Tuning a minibinder against a Burkholderiales antidote protein

The target is an addiction module antidote protein from Burkholderiales, or possibly one domain of it.

Target sequence: MKHTDWLNNKLKDDNFAAQYLTQAAQDLEPAVFIAALRHVVDARGGLAKVADVGNLSKASLYKAIPHSGQGNPTARTMFAALRASGLNLTFSAATQ

Starting binder, 64 residues: MTAEEKAIFKGAYVLLKRNGLSEEEIKEIKENFEDYVPKFEDEFEELIKELKKKKKKKKKKKKQ

Predicted starting complex, target first:
Amino acid sequence: MKHTDWLNNKLKDDNFAAQYLTQAAQDLEPAVFIAALRHVVDARGGLAKVADVGNLSKASLYKAIPHSGQGNPTARTMFAALRASGLNLTFSAATQ
Amino acid sequence: MTAEEKAIFKGAYVLLKRNGLSEEEIKEIKENFEDYVPKFEDEFEELIKELKKKKKKKKKKKKQ
Repeated sequence: MKHTDWLNNKLKDDNFAAQYLTQAAQDLEPAVFIAALRHVVDARGGLAKVADVGNLSKASLYKAIPHSGQGNPTARTMFAALRASGLNLTFSAATQ
Repeated sequence: MTAEEKAIFKGAYVLLKRNGLSEEEIKEIKENFEDYVPKFEDEFEELIKELKKKKKKKKKKKKQ
């Protein structure tokens, strides 16, 4: 946890944050993406901004997107976190 | 690695890939990531130089 200052600083950059989440999403373990999303949120407005954007409580967000990645956020929560962080989703076809 | 540790390493991955390290070089750093964390915080350019030196040291050790 305390070894994340360099990451938080880098995540303020739009392109780095997008690449970071893209890399985390490629891990088959969903907890990795959830933890990565929490770092992006922390660097880009915090849970307070997500709560405001998504009309959600901070308490629910702490449980849904914890640093451990051990949460089960709804799609609405995930989209609110991305919107609050200034990020868009794009999709590409998987290769076989 | 835990999911939390993996998520932190994804940031290191992006930085290392941007600096021209191969997937194999990055995998070696992942396996020893605790040793590299302070340099990500303090001296990234020095970290890159040391990783290239470590690659050369490993090549010499393999020749022995």

The target site is mostly helical, with aromatic Trp6, Phe16 and Tyr20, a patch of small hydrophobic residues around Ala35, and acidic Asp27 and Glu29 on a loop. The starting binder lays its first helix across this surface.

All structures and outcomes here are computed predictions, unverified by experiment. Each design is compared with its parent sequence, the best so far. Replacements are always in the binder.

Design 1. Is Glu4→Gly + Ile8→Met + Arg18→Leu + Glu41→Gly favourable or unfavourable for binding? In order, the old residues touch the target's His67; Thr4; Phe16 and Gln19; and His3 and Trp6. Result: predicted to be very unfavourable. The glycines hardly reach the target, and Leu18 cannot hydrogen-bond to target Gln19. These losses may outweigh Met8's added contact with target His3.

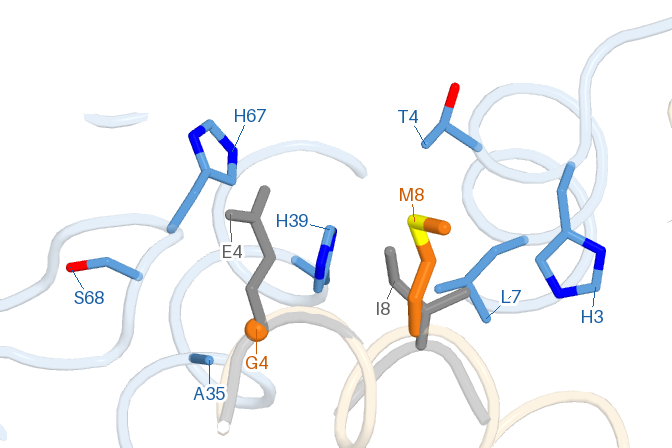
Ile8→Met and Glu4→Gly near target His3, Thr4 and His67, with old side chains gray, new ones orange and target residues blue. Throughout, dashed lines are the polar contacts of just the one model drawn; a bond that most other predictions lack is treated as absent in the text.

Design 2. Binder Phe33 grazes target Trp6 from the second helix. Does Phe33→Asn weaken or strengthen binding? Result: predicted binding weakens. Asn33 finds no lasting contact, and binder Phe40 moves from target Trp6 to Met1, suggesting that the old ring helps position the neighbouring loop in this parent.

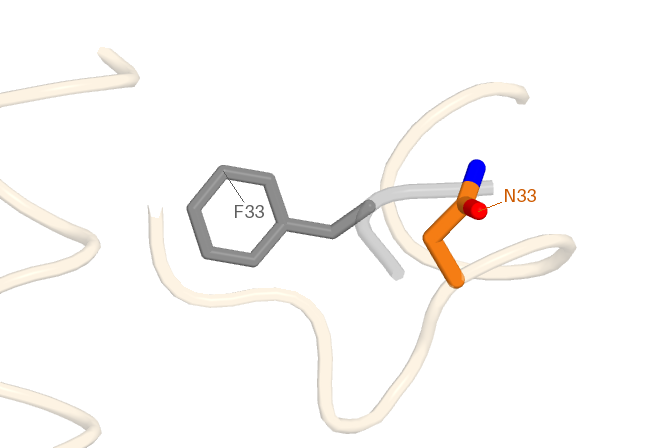
Phe33→Asn, with the old binder overlaid on the new pose and no target residue close enough to draw.

Design 3. Binder Lys58, in the third helix, has no stable target contact. Does Lys58→Leu leave affinity intact? Result: yes, predicted affinity is about the same. Leucine also stays off the interface, which probably explains this. The parent sequence is kept.

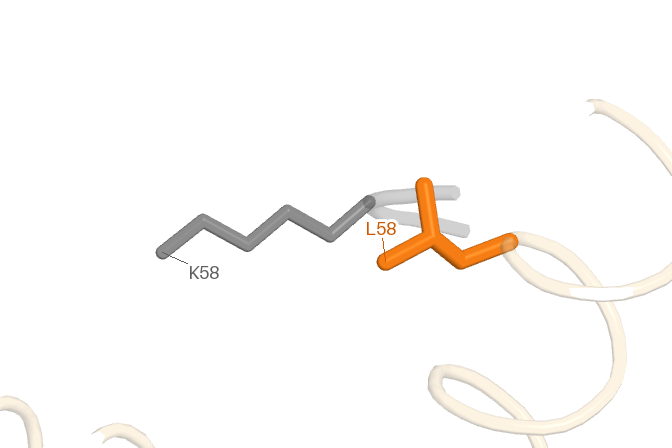
Lys58→Leu, with the old binder overlaid on the new pose and no target residue nearby.

Design 4. Is Gly11→Pro + Val37→Asn + Phe40→Trp + Glu41→Tyr favourable or unfavourable? Gly11 skims the target's aromatic patch, while the others lie around target His3 and Trp6. Result: very unfavourable in the model. No reliable binding arrangement emerges. Proline may disrupt the first helix, though its effect is not isolated.

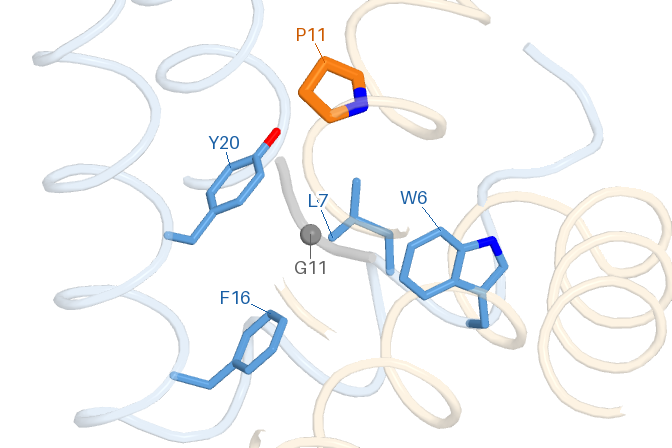
Gly11→Pro overlaid on the parent's pose, near target Trp6, Leu7, Phe16 and Tyr20.

Design 5. Does Glu4→Asn + Gly11→Met + Tyr13→Trp weaken or strengthen binding? Glu4 meets target His67, Gly11 faces the aromatic patch, and Tyr13 rests on target Gln23. Result: predicted binding weakens greatly. Met11 reaches target Leu7, Leu11, Phe16 and Tyr20, but binder Ile8, Lys10 and Arg18 lose interactions. Bulk at position 11 may displace the helix.

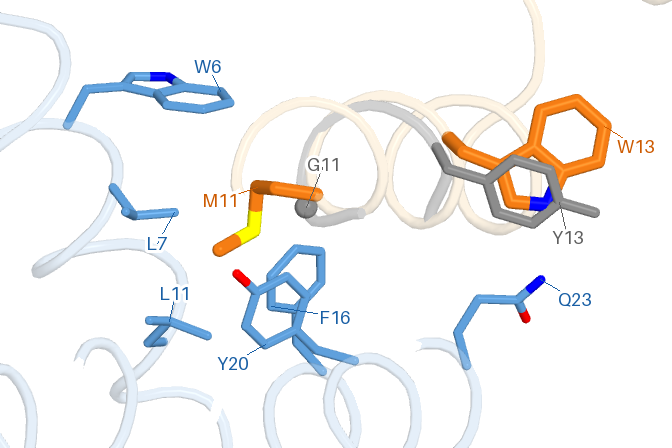
Gly11→Met and Tyr13→Trp near target Leu7, Phe16, Tyr20 and Gln23.

Design 6. Does Lys6→Arg + Arg18→Lys + Val37→Asp leave affinity intact? Lys6 forms a salt bridge with target Glu29, Arg18 engages target Phe16 and Gln19, and Val37 brushes target His3. Result: no, predicted affinity drops. Arg6 switches to target Asp27, Lys18 makes only glancing contact, and Asp37 makes none that lasts. Preserving a positive charge apparently need not preserve its interactions.

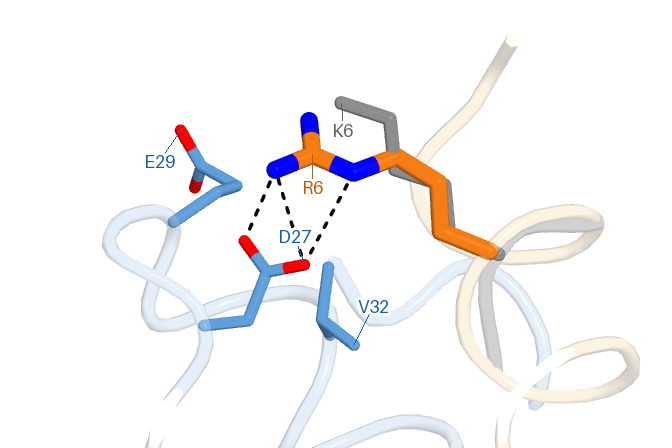
Lys6→Arg near target Asp27, Glu29 and Val32.

Design 7. Is Lys6→Leu + Ala7→Glu + Leu15→Ile + Arg18→Leu favourable or unfavourable? Lys6 pairs with target Glu29, Ala7 nestles against target Ala35 and Ala36, and Leu15 and Arg18 share target Phe16. Result: predicted to be very unfavourable. The binder has no convincing placement. Glutamate may not fit alanine's small space, and Leu6 cannot form a salt bridge.

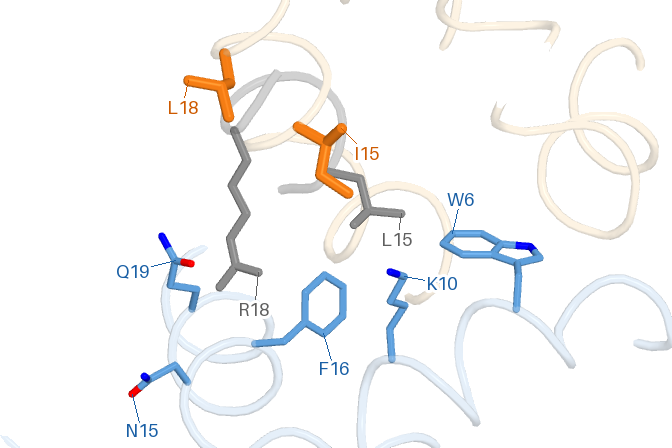
Leu15→Ile and Arg18→Leu overlaid on the parent's pose, near target Trp6, Phe16 and Gln19.

Design 8. Does Ala7→Asp + Leu15→Phe + Arg18→Leu weaken or strengthen binding? Ala7 faces the target's alanines, Leu15 touches target Trp6, Lys10 and Phe16, and Arg18 hydrogen-bonds to target Gln19. Result: modelled binding weakens sharply. The complex is again uncertain. Burying a charge at position 7 is one plausible cause.

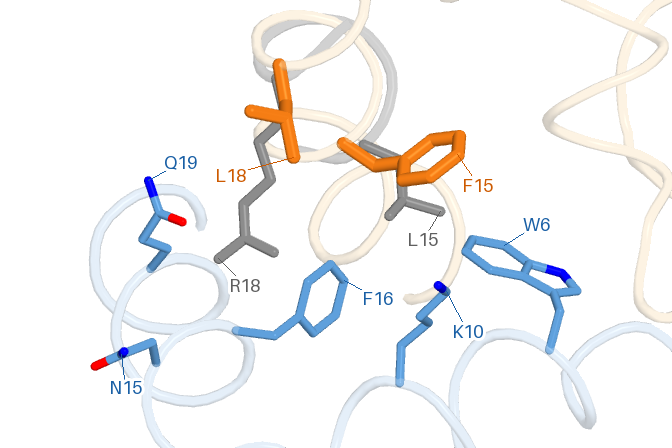
Leu15→Phe and Arg18→Leu overlaid on the parent's pose, near target Trp6, Lys10 and Phe16.

Design 9. Does Ala7→Asn + Ala12→Glu + Val14→Ala + Glu41→Gln leave affinity intact? Ala7 sits against target Ala35, Ala12 and Glu41 border target Trp6, and Val14 covers target Phe16, Gln19 and Gln23. Result: no, predicted affinity falls steeply. No dependable pose appears, perhaps because position 7 is crowded while position 14 loses hydrophobic surface.

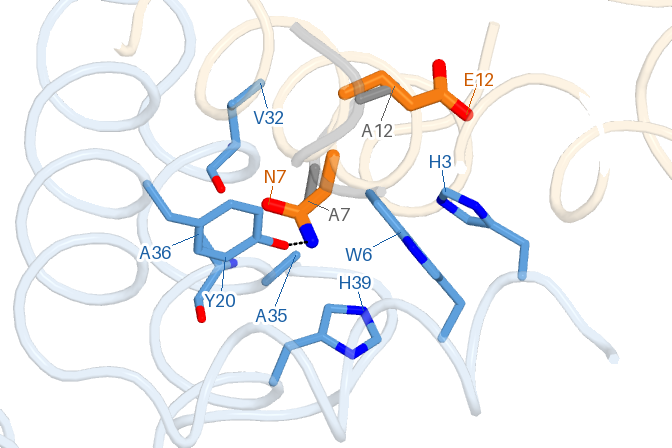
Ala7→Asn and Ala12→Glu near target Trp6, Tyr20, Ala35 and Ala36.

Design 10. Is Ile8→Phe + Arg18→Met + Phe33→Asn + Tyr36→Leu favourable or unfavourable? Ile8 touches target Thr4, Arg18 meets target Phe16 and Gln19, Phe33 grazes target Trp6, and Tyr36 has no regular partner. Result: predicted to be favourable, and this becomes the parent sequence. Phe8 and Asn33 meet target His3 and Trp6, Leu36 joins them at His3, and Met18 lies against arginine's former partners. Binder Glu28 gains a hydrogen bond to target Trp6 and a salt bridge to target Lys10. Since Phe33→Asn alone fares worse, its effect seems either to depend on its neighbours or to be outweighed.

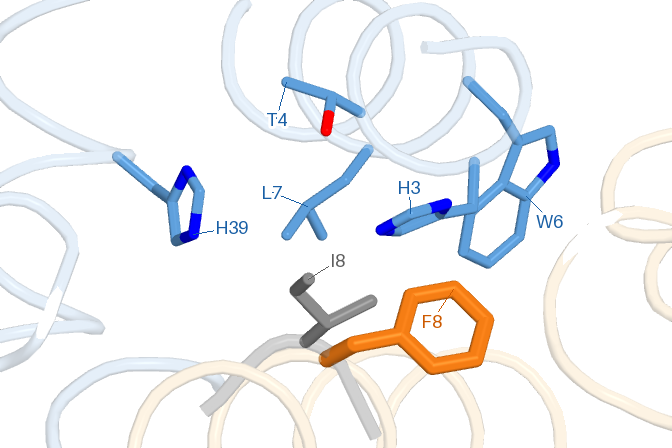
Ile8→Phe near target His3, Thr4, Trp6, Leu7 and His39.

Design 11. Does Glu4→Gln + Ala12→Pro + Asn33→Ser weaken or strengthen binding? Glu4 touches target His67, Ala12 brushes target Trp6, and Asn33 meets target His3 and Trp6. Result: predicted binding weakens greatly. Gln4 keeps its contact and Pro12 presses on target Trp6, but Ser33 disengages and binder Glu28 loses its polar links. Helix distortion and the lost charge could both contribute.

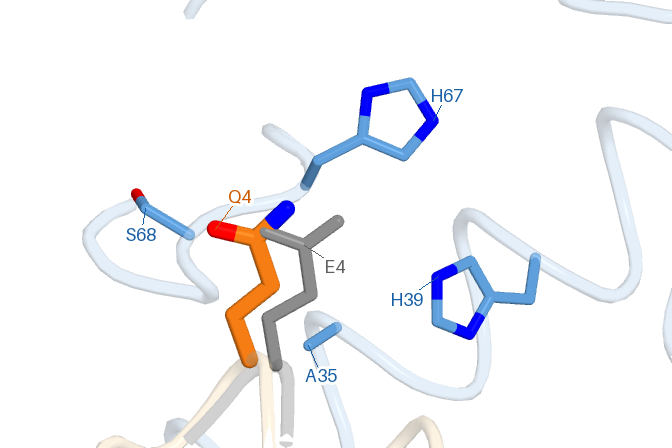
Glu4→Gln near target Ala35, His39, His67 and Ser68.

Design 12. Binder Glu4 lies against target His67. Does Glu4→Val leave affinity intact? Result: no, computed affinity drops sharply. Valine touches target Ser68 instead, and binder Ala7, Asn33 and Asp35 lose contacts. This single replacement suggests that an acidic side chain suits the nearby target histidines.

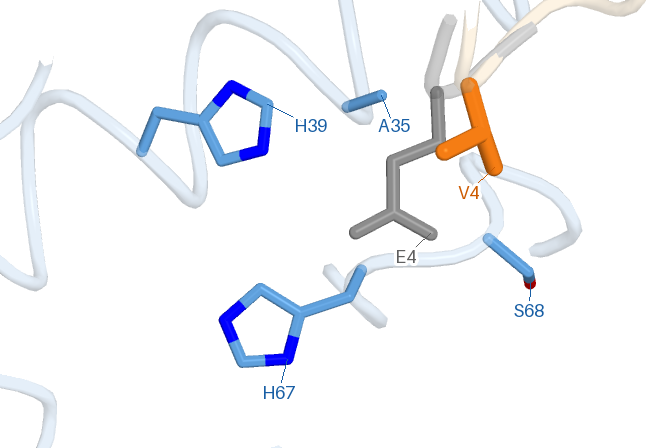
Glu4→Val near target Ala35, His39, His67 and Ser68.

Design 13. Is Phe8→Lys + Glu31→Lys + Leu36→Ile favourable or unfavourable? Phe8 meets target His3 and Trp6, Glu31 has a backbone hydrogen bond with target Lys2, and Leu36 touches target His3. Result: very unfavourable in the model. Lys8 and Ile36 still reach target His3, but Lys31 only grazes target Met1, and binder Asp35 loses its hydrogen bonds. Added positive charge may sit poorly near target Lys2.

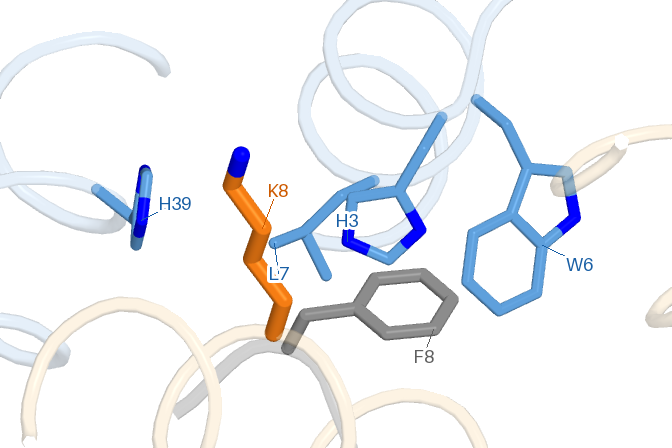
Phe8→Lys near target His3, Trp6, Leu7 and His39.

Design 14. Binder Tyr13 rests on target Gln23. Does Tyr13→Asp weaken or strengthen binding? Result: predicted binding weakens greatly. Aspartate scarcely reaches that glutamine, and binder Glu28 and Ile29 let go of target Trp6. A short acid probably offers less packing surface and less support for the helix.

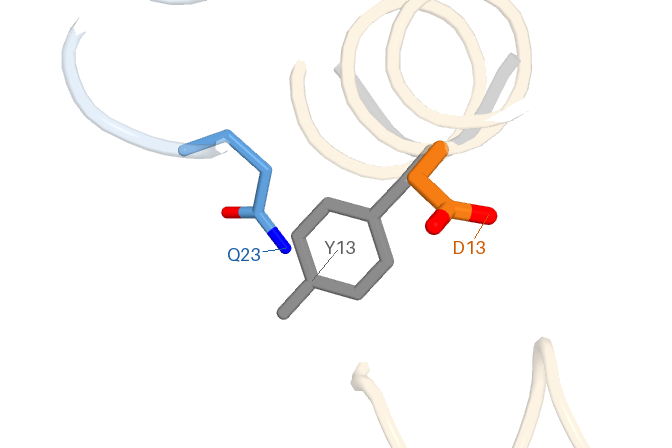
Tyr13→Asp beside target Gln23.

Design 15. Does Glu4→Asp + Leu15→Phe + Ile29→Val leave affinity intact? Glu4 touches target His67, Leu15 spans target Trp6, Lys10 and Phe16, and Ile29 meets target Trp6. Result: no, predicted affinity actually increases, and all three replacements enter the parent sequence. Asp4 hydrogen-bonds to target His39. Phe15 and Val29 retain target Trp6, though Phe15 leaves target Phe16. The new bond, made without giving up the charge, may help, but no replacement is tested alone.

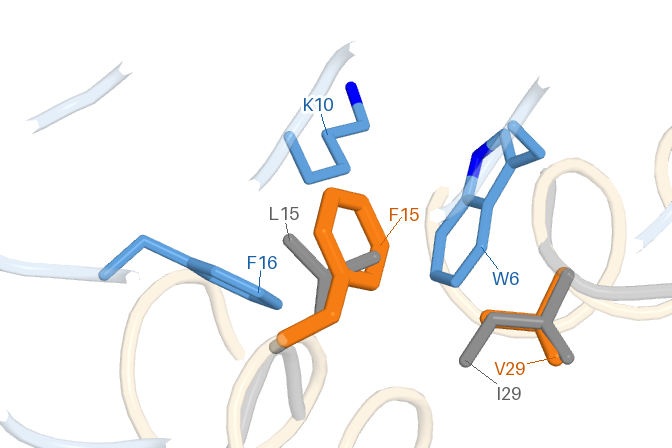
Leu15→Phe and Ile29→Val near target Trp6, Lys10 and Phe16.

Design 16. Binder Ala12 lightly touches target Trp6. Is Ala12→Met favourable or unfavourable? Result: predicted to be favourable, and it is carried forward. Methionine's contact is just as slight, so it does not explain the gain. The effect may be indirect: binder Phe8 trades target Trp6 for Thr4 and His39, and binder Val14 gains target Tyr20, although some other contacts lapse.

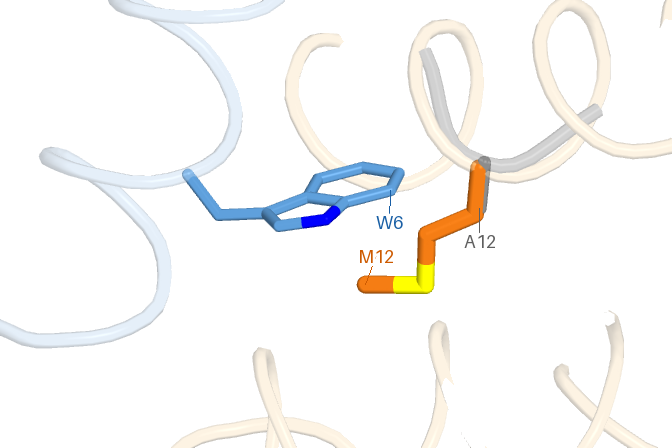
Ala12→Met beside target Trp6.

Design 17. Does Asp4→Asn + Lys6→Tyr + Asn32→Gln + Glu34→Arg weaken or strengthen binding? Asp4 hydrogen-bonds to target His39, Asn32 pairs backbones with target His3, and Lys6 and Glu34 form salt bridges with target Glu29 and Lys2, respectively. Result: expected binding weakens sharply. The binder cannot be placed reliably, plausibly because complementary charges are removed or reversed.

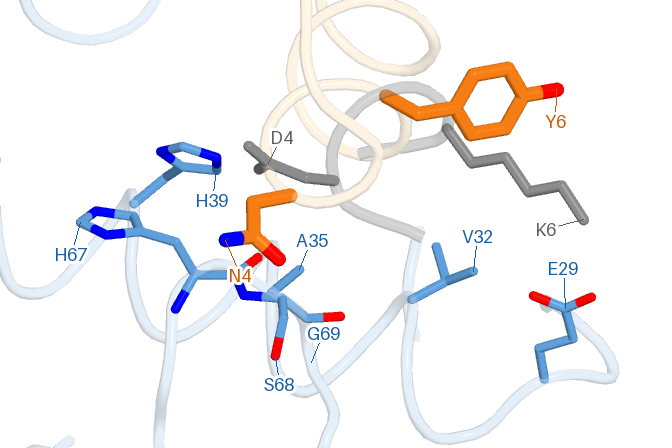
Asp4→Asn and Lys6→Tyr overlaid on the parent's pose, near target Glu29, Val32, His39 and His67.

The best overall is design 16, which builds on designs 10 and 15. It is predicted to bind far better than the start, through a confidently modelled interface.

Final sequence: MTADEKAFFKGMYVFLKMNGLSEEEIKEVKENNEDLVPKFEDEFEELIKELKKKKKKKKKKKKQ

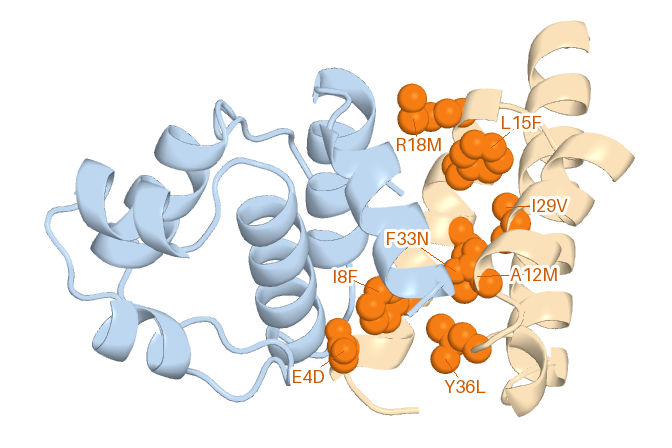
The final complex, with the target pale blue, the binder pale orange and side chains that differ from the start as orange spheres.

The predictions favour a first helix with small residues at Ala7 and Gly11 and hydrophobic or aromatic ones at Phe8, Tyr13, Val14, Phe15 and Met18. Around these, binder Lys6 and Lys10 pair with target Glu29 and Asp27, and an acid at position 4 faces target His39 and His67. Methionine is preferred to alanine at position 12. Further along, binder Glu28, Val29 and Asn32 hold target Trp6, while the largely polar stretch from 31 to 36 engages target Lys2 and His3.

The clearest things to avoid, each tested alone, are valine at position 4 and aspartate at 13. Combined replacements also argue, less directly, against larger polar residues at 7, bulk at 11, proline in the first helix and added positive charge near the target's N-terminus.